# Reviewing an antibody Fv against a DUF433 protein

The binder covers a surface of loops, short strands and helices on a DUF433 domain-containing protein from the Terrabacteria group. The heavy chain lies mainly along a proline-rich stretch near the target's N-terminus and the strand that follows it, while the light chain reaches a neighbouring loop and a helix from later in the sequence. Every binding outcome here is computed from a predicted structure, and nothing is measured.

Target: MLLEVAPEPVPLLTDADGVVRVGRSRVTLDTVVAAFRTGATAEEIAQQYPSVDLVEIYAVITYYLRHRSEVEEYLRARERMAAEVRADNEARFDPVGIRERLLARCNG

Starting Fv: VH: QVQLVESGGNVVQPGRSLRLSCTASGFTFSYYSMHWVRQAPDKGLEWVAIIYYYENVQFYADSVKGRFTISRDNSKDTLYLQMNSLRAEDTAVYYCAKQFGPYVITLYMDVWGQGTTVTVSS VL: DIQMTQSPSTLSASVGDRVTITCRASQSVYSYLAWYQQKPGKAPKLLIYKASSLQSGVPSRFSGSGSGTEFTLTISGLQPDDFATYYCQQAFKLPTFGQGTKVEIK

Folding the sequences together gives this model.
Amino acid sequence: MLLEVAPEPVPLLTDADGVVRVGRSRVTLDTVVAAFRTGATAEEIAQQYPSVDLVEIYAVITYYLRHRSEVEEYLRARERMAAEVRADNEARFDPVGIRERLLARCNG
Amino acid sequence: QVQLVESGGNVVQPGRSLRLSCTASGFTFSYYSMHWVRQAPDKGLEWVAIIYYYENVQFYADSVKGRFTISRDNSKDTLYLQMNSLRAEDTAVYYCAKQFGPYVITLYMDVWGQGTTVTVSS
Amino acid sequence: DIQMTQSPSTLSASVGDRVTITCRASQSVYSYLAWYQQKPGKAPKLLIYKASSLQSGVPSRFSGSGSGTEFTLTISGLQPDDFATYYCQQAFKLPTFGQGTKVEIK
């Protein structure tokens, strides 16, 4: 046997908030996919985000290309989560919304 | 085939510590993220912790955060749960579980051990 | 945390029946849902992942459907081996389980 073929690690994990990140870095799957879609090469992405190495960037791009529908579903969920956070912030700065939030904390 | 075997469950008093082990066989352990899940007597399932195979990143349920530590030794194909400051509500059967495949954005558990029982009582 | 609520809590059925169990999430989990079967004194067994995908070795009488916040597990033609407790689990964030549905012999 000249070459042993084993599964390659996918350097993605989901944090406690449901955000998919590249290893221990703060770089997200969203960031890498967005840069790739605008035409950046893996080398350019790795240079821009030095906390993630080139092998990790290629692995993330490969995962996206093999799992497009699943990753795009996740990205839509991320956009919806972001929209919900914006709506909640607007409610918090409304006098009524501030009072309701204080009452909700008393209920636990 | 693919098998997980938990051990280390015991009867202990509140405030004490206990370490659980889970020995894996039949698959390449280092390639898979691993979970602990518990079930109190006559209750449902409660997820406890994960350790990711990539860089051994760990996450915990709020109910155990700061008291429990998940760890692994890939040279022994063994998963651990260190449980400190045990409380009566930690009384449960503890299962180790293997994460389903390499789909990192999906946290399904396809193989489970038989469980080990932890009882915390005075 | 995403809360998962199952209904009914207990269900009585006869062999051959069509059984439907529902699972509701407190927020959208999209298609990130699993179903597990557990018999007394045994570990859970994965039945369905990604809402509708059948795990290898699971009989085709089991099926899953739904997305977003509403999901169902259906058993077509209930068998004696199917009397157990069933749990849903969301996989959109760190896992949380429903409280379980016990399927009993009528």

Numbering runs sequentially along each chain and follows no antibody scheme. Binder residues are marked heavy or light.

## Heavy Y31->D/E55->Y/I105->F

Against the starting design, heavy Y31->D/E55->Y/I105->F is predicted to be neutral. Heavy F105, in CDR-H3, keeps the contact with target V20, reaches target Y63 and Y74, and hydrogen bonds through its backbone to target T14. Meanwhile heavy D31 lets go of target P7, heavy Y55 rests on target R24 without the glutamate's hydrogen bonds, and heavy Y103 leaves target H67. Gains and losses may cancel, and the starting design remains the running best.

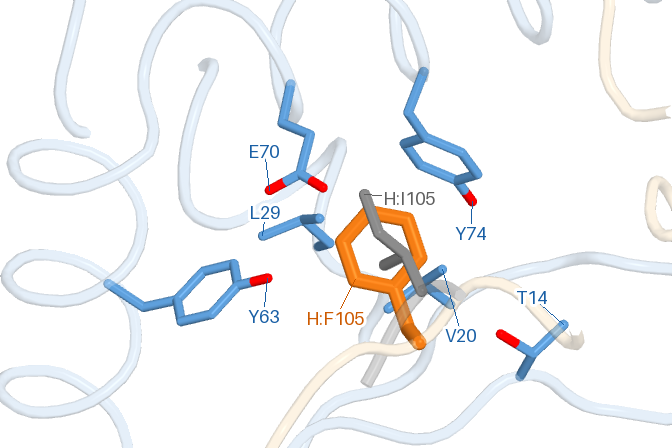
Heavy I105->F, with the old side chain in gray, the new one in orange, and target residues including V20, Y63 and Y74 in blue. The close-ups each come from a single predicted structure, whose polar contacts are dashed; the text follows the consensus of the predictions, so the two can differ.

## Heavy Y52->L

Heavy Y52->L is predicted to be strongly deleterious. This CDR-H2 tyrosine lies against target L13 and T14 and hydrogen bonds to the backbone of T14. The variant cannot be placed reliably on the target, plausibly because leucine supplies neither the flat ring nor the hydroxyl. The tyrosine stays.

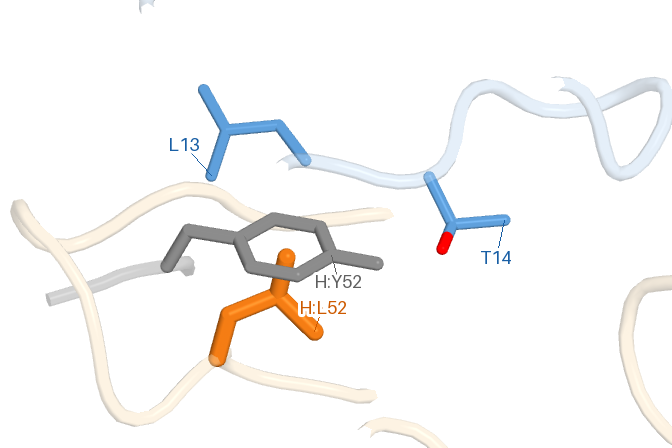
Heavy Y52->L beside target L13 and T14.

## Light Y30->F

In CDR-L1, light Y30->F is predicted to be beneficial. The ring still covers target A77 and R80 and now also meets M81 on the same helix. Removing the hydroxyl may suit a patch made of alanine, methionine and the aliphatic stem of arginine. This variant becomes the running best.

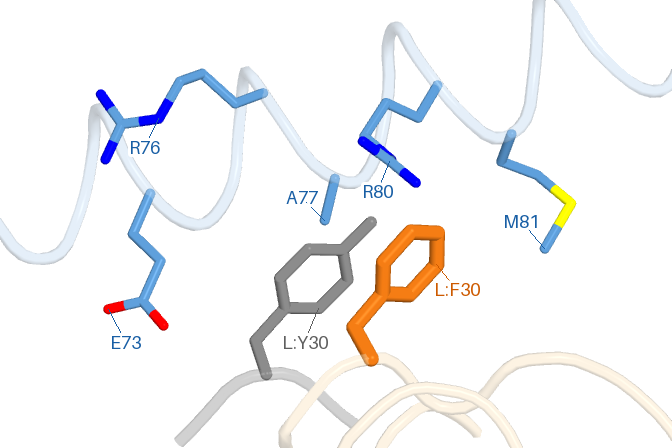
Light Y30->F at the target helix carrying A77, R80 and M81.

## Heavy E55->A

Heavy E55->A is predicted to be deleterious and is not kept. Alanine preserves the hydrogen bond from its own backbone to target R24 and touches that residue, but loses the side-chain bond to the R24 backbone. That loss may outweigh any relief from removing a negative charge near target E56. The earlier tyrosine also lacks this bond, though its companion mutations could mask the cost.

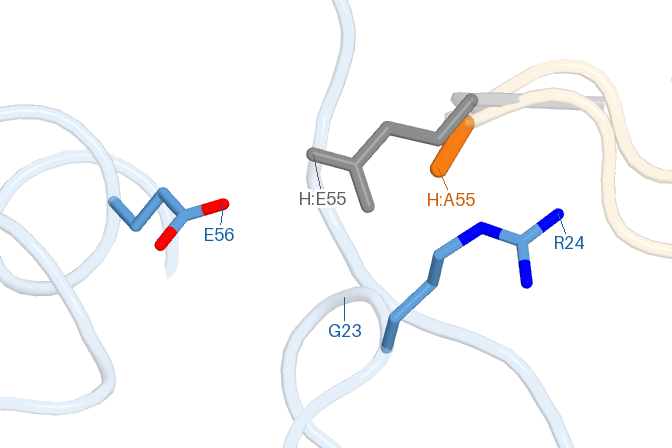
Heavy E55->A near target G23, R24 and E56.

## Heavy F59->I

The CDR-H2 mutation heavy F59->I is predicted to be deleterious. Phenylalanine spans target L13 and D15, whereas isoleucine reaches only D15, and heavy E55 also loses its bond to the backbone of target R24. The shorter, branched side chain seems unable to cover this strand as well, so phenylalanine is retained.

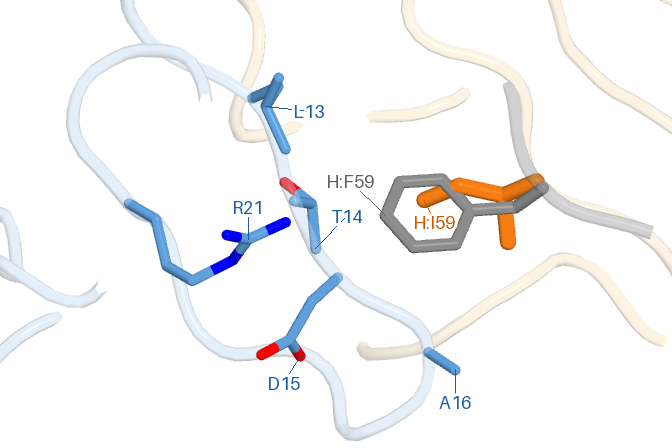
Heavy F59->I alongside target L13, T14 and D15.

## Light F92->I

Light F92->I, in CDR-L3, is predicted to be neutral. Either side chain leans on target M81, which suggests that a nonpolar group serves here whether or not it is aromatic. The running best is unchanged.

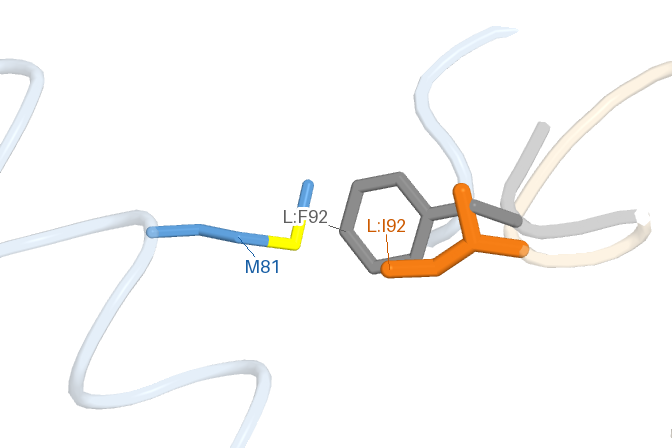
Light F92->I next to target M81.

## Heavy Y31->N

In CDR-H1, heavy Y31->N is predicted to be neutral. Tyrosine lies against target P7, while asparagine finds no lasting partner. Together with the earlier variant carrying aspartate here, this suggests that the contact contributes little. The mutation is not carried forward.

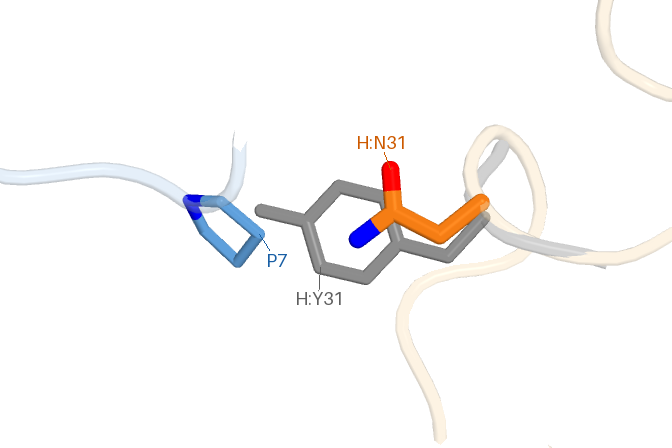
Heavy Y31->N with target P7.

## Light L94->V

Light L94->V is predicted to be strongly deleterious and is dropped. The CDR-L3 leucine touches target A16, and with valine the model finds no dependable binding arrangement. Valine may be too short to reach the loop, but so modest a contact does not explain the size of the effect.

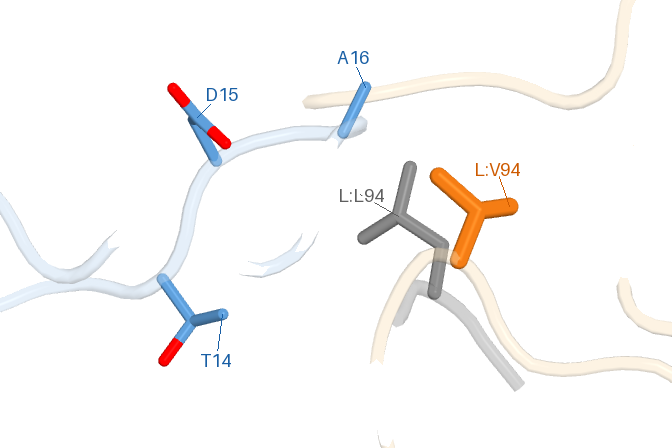
Light L94->V near target T14, D15 and A16.

## Heavy Y53->R

The variant carrying heavy Y53->R is predicted to be strongly deleterious. In the running best, this CDR-H2 ring sits on target P9 and hydrogen bonds to the backbone of target V10. With arginine, the placement of the Fv becomes uncertain. A flexible, charged side chain is probably a poor substitute for a rigid ring that both covers proline and positions a hydroxyl. Tyrosine is kept.

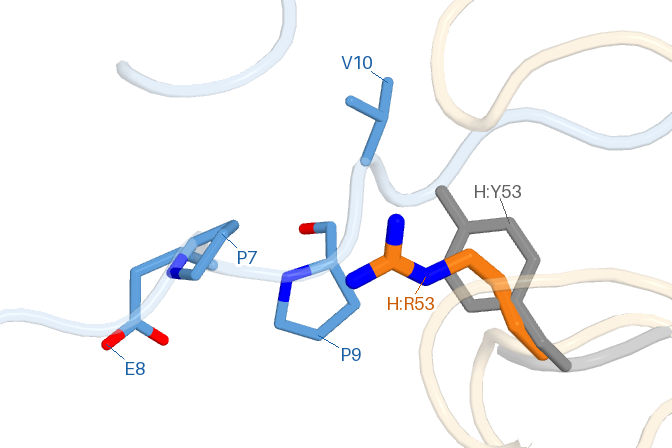
Heavy Y53->R along target P7, E8, P9 and V10.

## Heavy Y54->F

Heavy Y54->F is predicted to be deleterious. Phenylalanine stays against target P11 and G23 but gives up the hydrogen bond to target E56 and the contact with target P9. Since only the hydroxyl differs, it likely both engages the carboxylate and helps seat the ring. The running best stands.

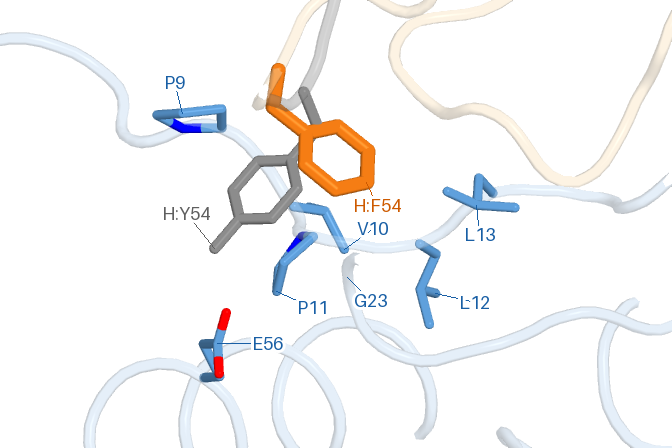
Heavy Y54->F among target P9, P11, G23 and E56.

## Heavy Y53->F

One position earlier, heavy Y53->F is predicted to be strongly deleterious. The ring contacts target P9 and V10, but the hydrogen bond to the V10 backbone disappears, as does the bond from heavy E55 to the backbone of target R24. Read with the arginine variant, this suggests that the site needs a precisely placed hydroxyl as well as a ring. The mutation is discarded.

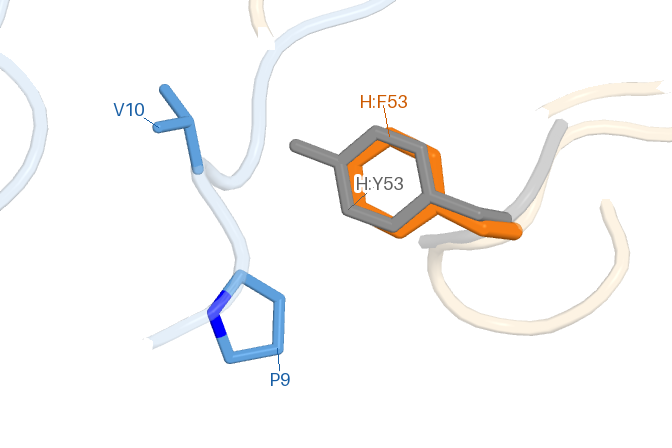
Heavy Y53->F beside target P9 and V10.

## Heavy Y103->L

In CDR-H3, heavy Y103->L is predicted to be beneficial. In the running best the tyrosine rests on target Y63. Leucine lies against target E70 instead, and neighbouring heavy V104 takes up the contact with Y63. The smaller side chain may let the loop settle more closely against the helices. Heavy L103 joins light F30 in the running best.

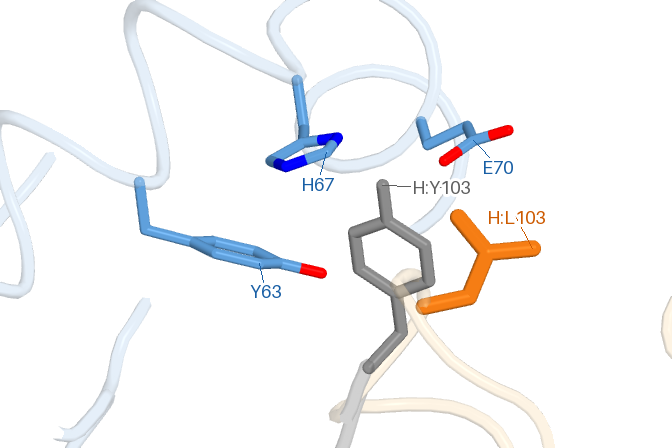
Heavy Y103->L with target Y63, H67 and E70.

## Heavy Y54->R/F59->Y/I105->T

Taken together, heavy Y54->R/F59->Y/I105->T is predicted to be strongly deleterious. Before the change, heavy Y54 covers target P9, P11 and G23 and bonds to target E56, while heavy F59 spans target L13 and D15. Heavy I105 by now nestles among target L12, V20, Y63 and Y74.

The variant yields no trustworthy complex and is set aside. Losing the ring at heavy 54 or putting polar threonine in a hydrophobic pocket could be responsible, but the effects cannot be separated.

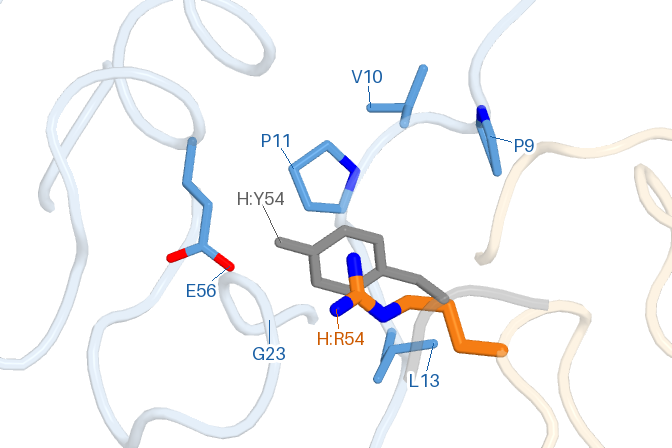
Heavy Y54->R among target P9, P11, G23 and E56.

## Light S31->N

Light S31->N is predicted to be neutral. In the running best, this CDR-L1 serine only grazes target E73. Asparagine hydrogen bonds to it, and heavy E55 gains a salt bridge with target R24. These additions bring no clear predicted advantage, perhaps because the polar groups are about as well satisfied by water. Serine remains.

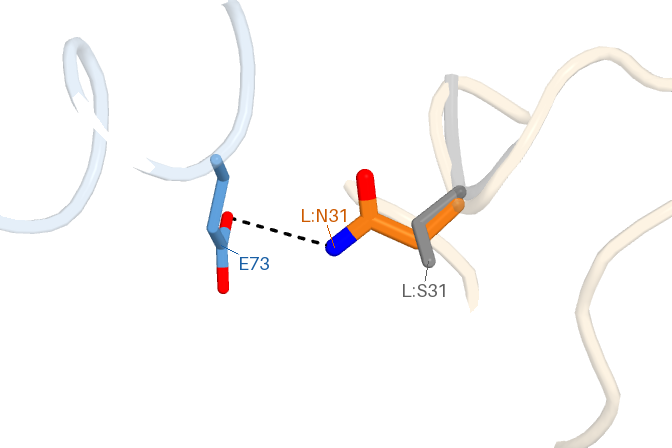
Light S31->N facing target E73.

## Heavy Y54->F in the heavy L103 background

With heavy L103 in place, heavy Y54->F is predicted to be strongly deleterious. The mutation again removes the hydroxyl that bonds to target E56, from a ring lying on target P9, P11 and G23, and this time no reliable arrangement emerges. The direction matches the earlier result, although the contacts do not explain the larger penalty. Tyrosine is again retained.

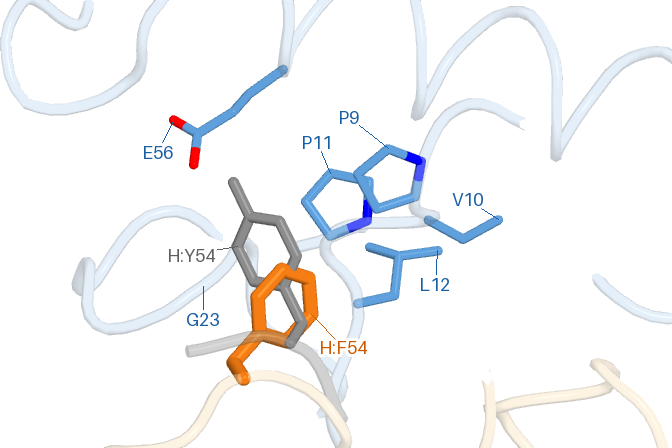
Heavy Y54->F laid onto the earlier design's pose, with target P9, P11, G23 and E56.

## Heavy Y52->R/T106->R with light F30->Y

Combining heavy Y52->R/T106->R with light F30->Y is predicted to be strongly deleterious. The variant replaces the tyrosine that engages target L13 and T14, adds a charge at heavy 106, where threonine has no steady partner, and restores the hydroxyl near target A77 and R80. Its position on the target is uncertain. Earlier single mutations make heavy 52 and light 30 plausible contributors, but neither is isolated here. None of these changes is kept.

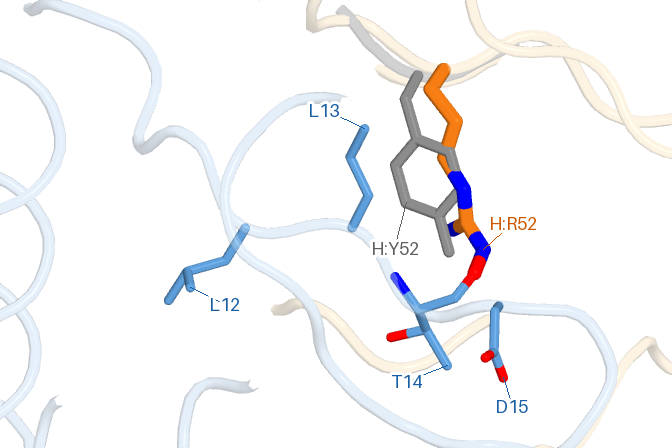
Heavy Y52->R along target L12, L13, T14 and D15.

## Heavy F100->Y/P102->E/I105->Y

Within CDR-H3, heavy F100->Y/P102->E/I105->Y is predicted to be beneficial. Heavy Y105 keeps the isoleucine's contacts with target L12, V20, Y63 and Y74, along with its own backbone hydrogen bond to target T14, and extends to target L13 and L29. Heavy 100 has no steady target contact before or after, and heavy 102 only brushes target Y63 and H67 in either form.

Fuller occupation of the pocket is the most visible explanation, but the other mutations could act through loop shape, particularly as a proline is removed. All three enter the running best.

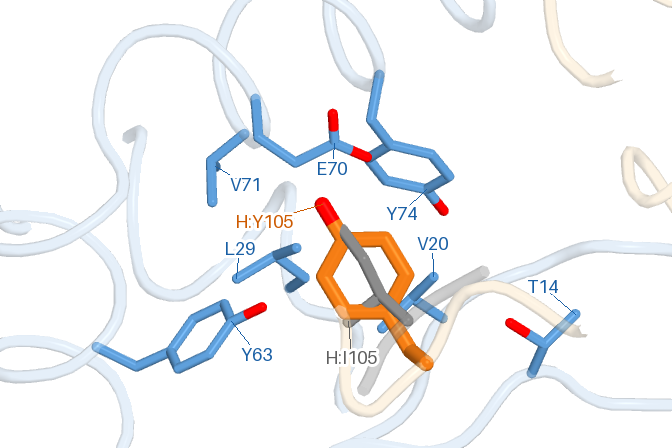
Heavy I105->Y among target T14, V20, L29, Y63 and Y74.

## Light Y30->F with heavy F100->Y/P102->E/Y103->L/I105->Y

The best design overall carries these five mutations and is predicted to bind far better than the starting Fv. Its interface is modelled with confidence and also includes a salt bridge from light K50 to target E70.

Final Fv: VH: QVQLVESGGNVVQPGRSLRLSCTASGFTFSYYSMHWVRQAPDKGLEWVAIIYYYENVQFYADSVKGRFTISRDNSKDTLYLQMNSLRAEDTAVYYCAKQYGELVYTLYMDVWGQGTTVTVSS VL: DIQMTQSPSTLSASVGDRVTITCRASQSVFSYLAWYQQKPGKAPKLLIYKASSLQSGVPSRFSGSGSGTEFTLTISGLQPDDFATYYCQQAFKLPTFGQGTKVEIK

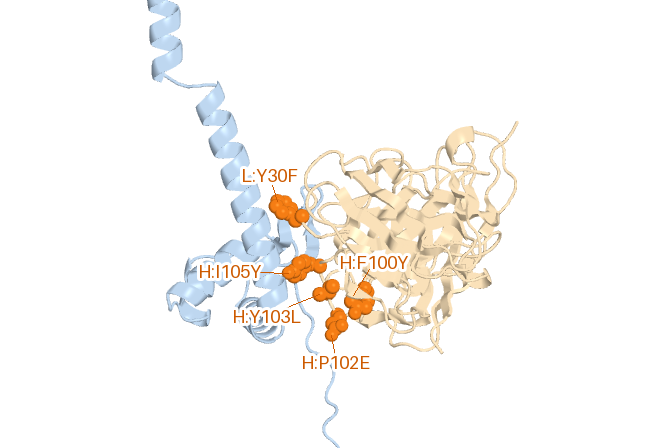
The whole final complex, with the target in pale blue, the binder in pale orange and the side chains that differ from the start as orange spheres.

## What this target wants from a binder

Along the target's proline-rich stretch and first strand, the predictions favor tyrosines at heavy 52, 53 and 54. Each pairs ring contact with a hydrogen bond, respectively to the target's T14 backbone, V10 backbone and E56 side chain. They also favor glutamate over alanine at heavy 55, phenylalanine over isoleucine at heavy 59, and leucine over valine at light 94.

On the helical side, the predictions favor nonpolar side chains, with phenylalanine at light 30 and leucine at heavy 103. The pocket around target V20, Y63 and Y74 appears to suit a large, mostly hydrophobic residue at heavy 105, with tyrosine favored in company with heavy Y100 and E102. Heavy 31, light 31 and light 92 tolerate the substitutions tried.

The predictions argue against stripping the hydroxyls from heavy Y53 or Y54, replacing the CDR-H2 aromatics with aliphatic residues or arginine, and shortening light L94, however conservative some of these mutations look.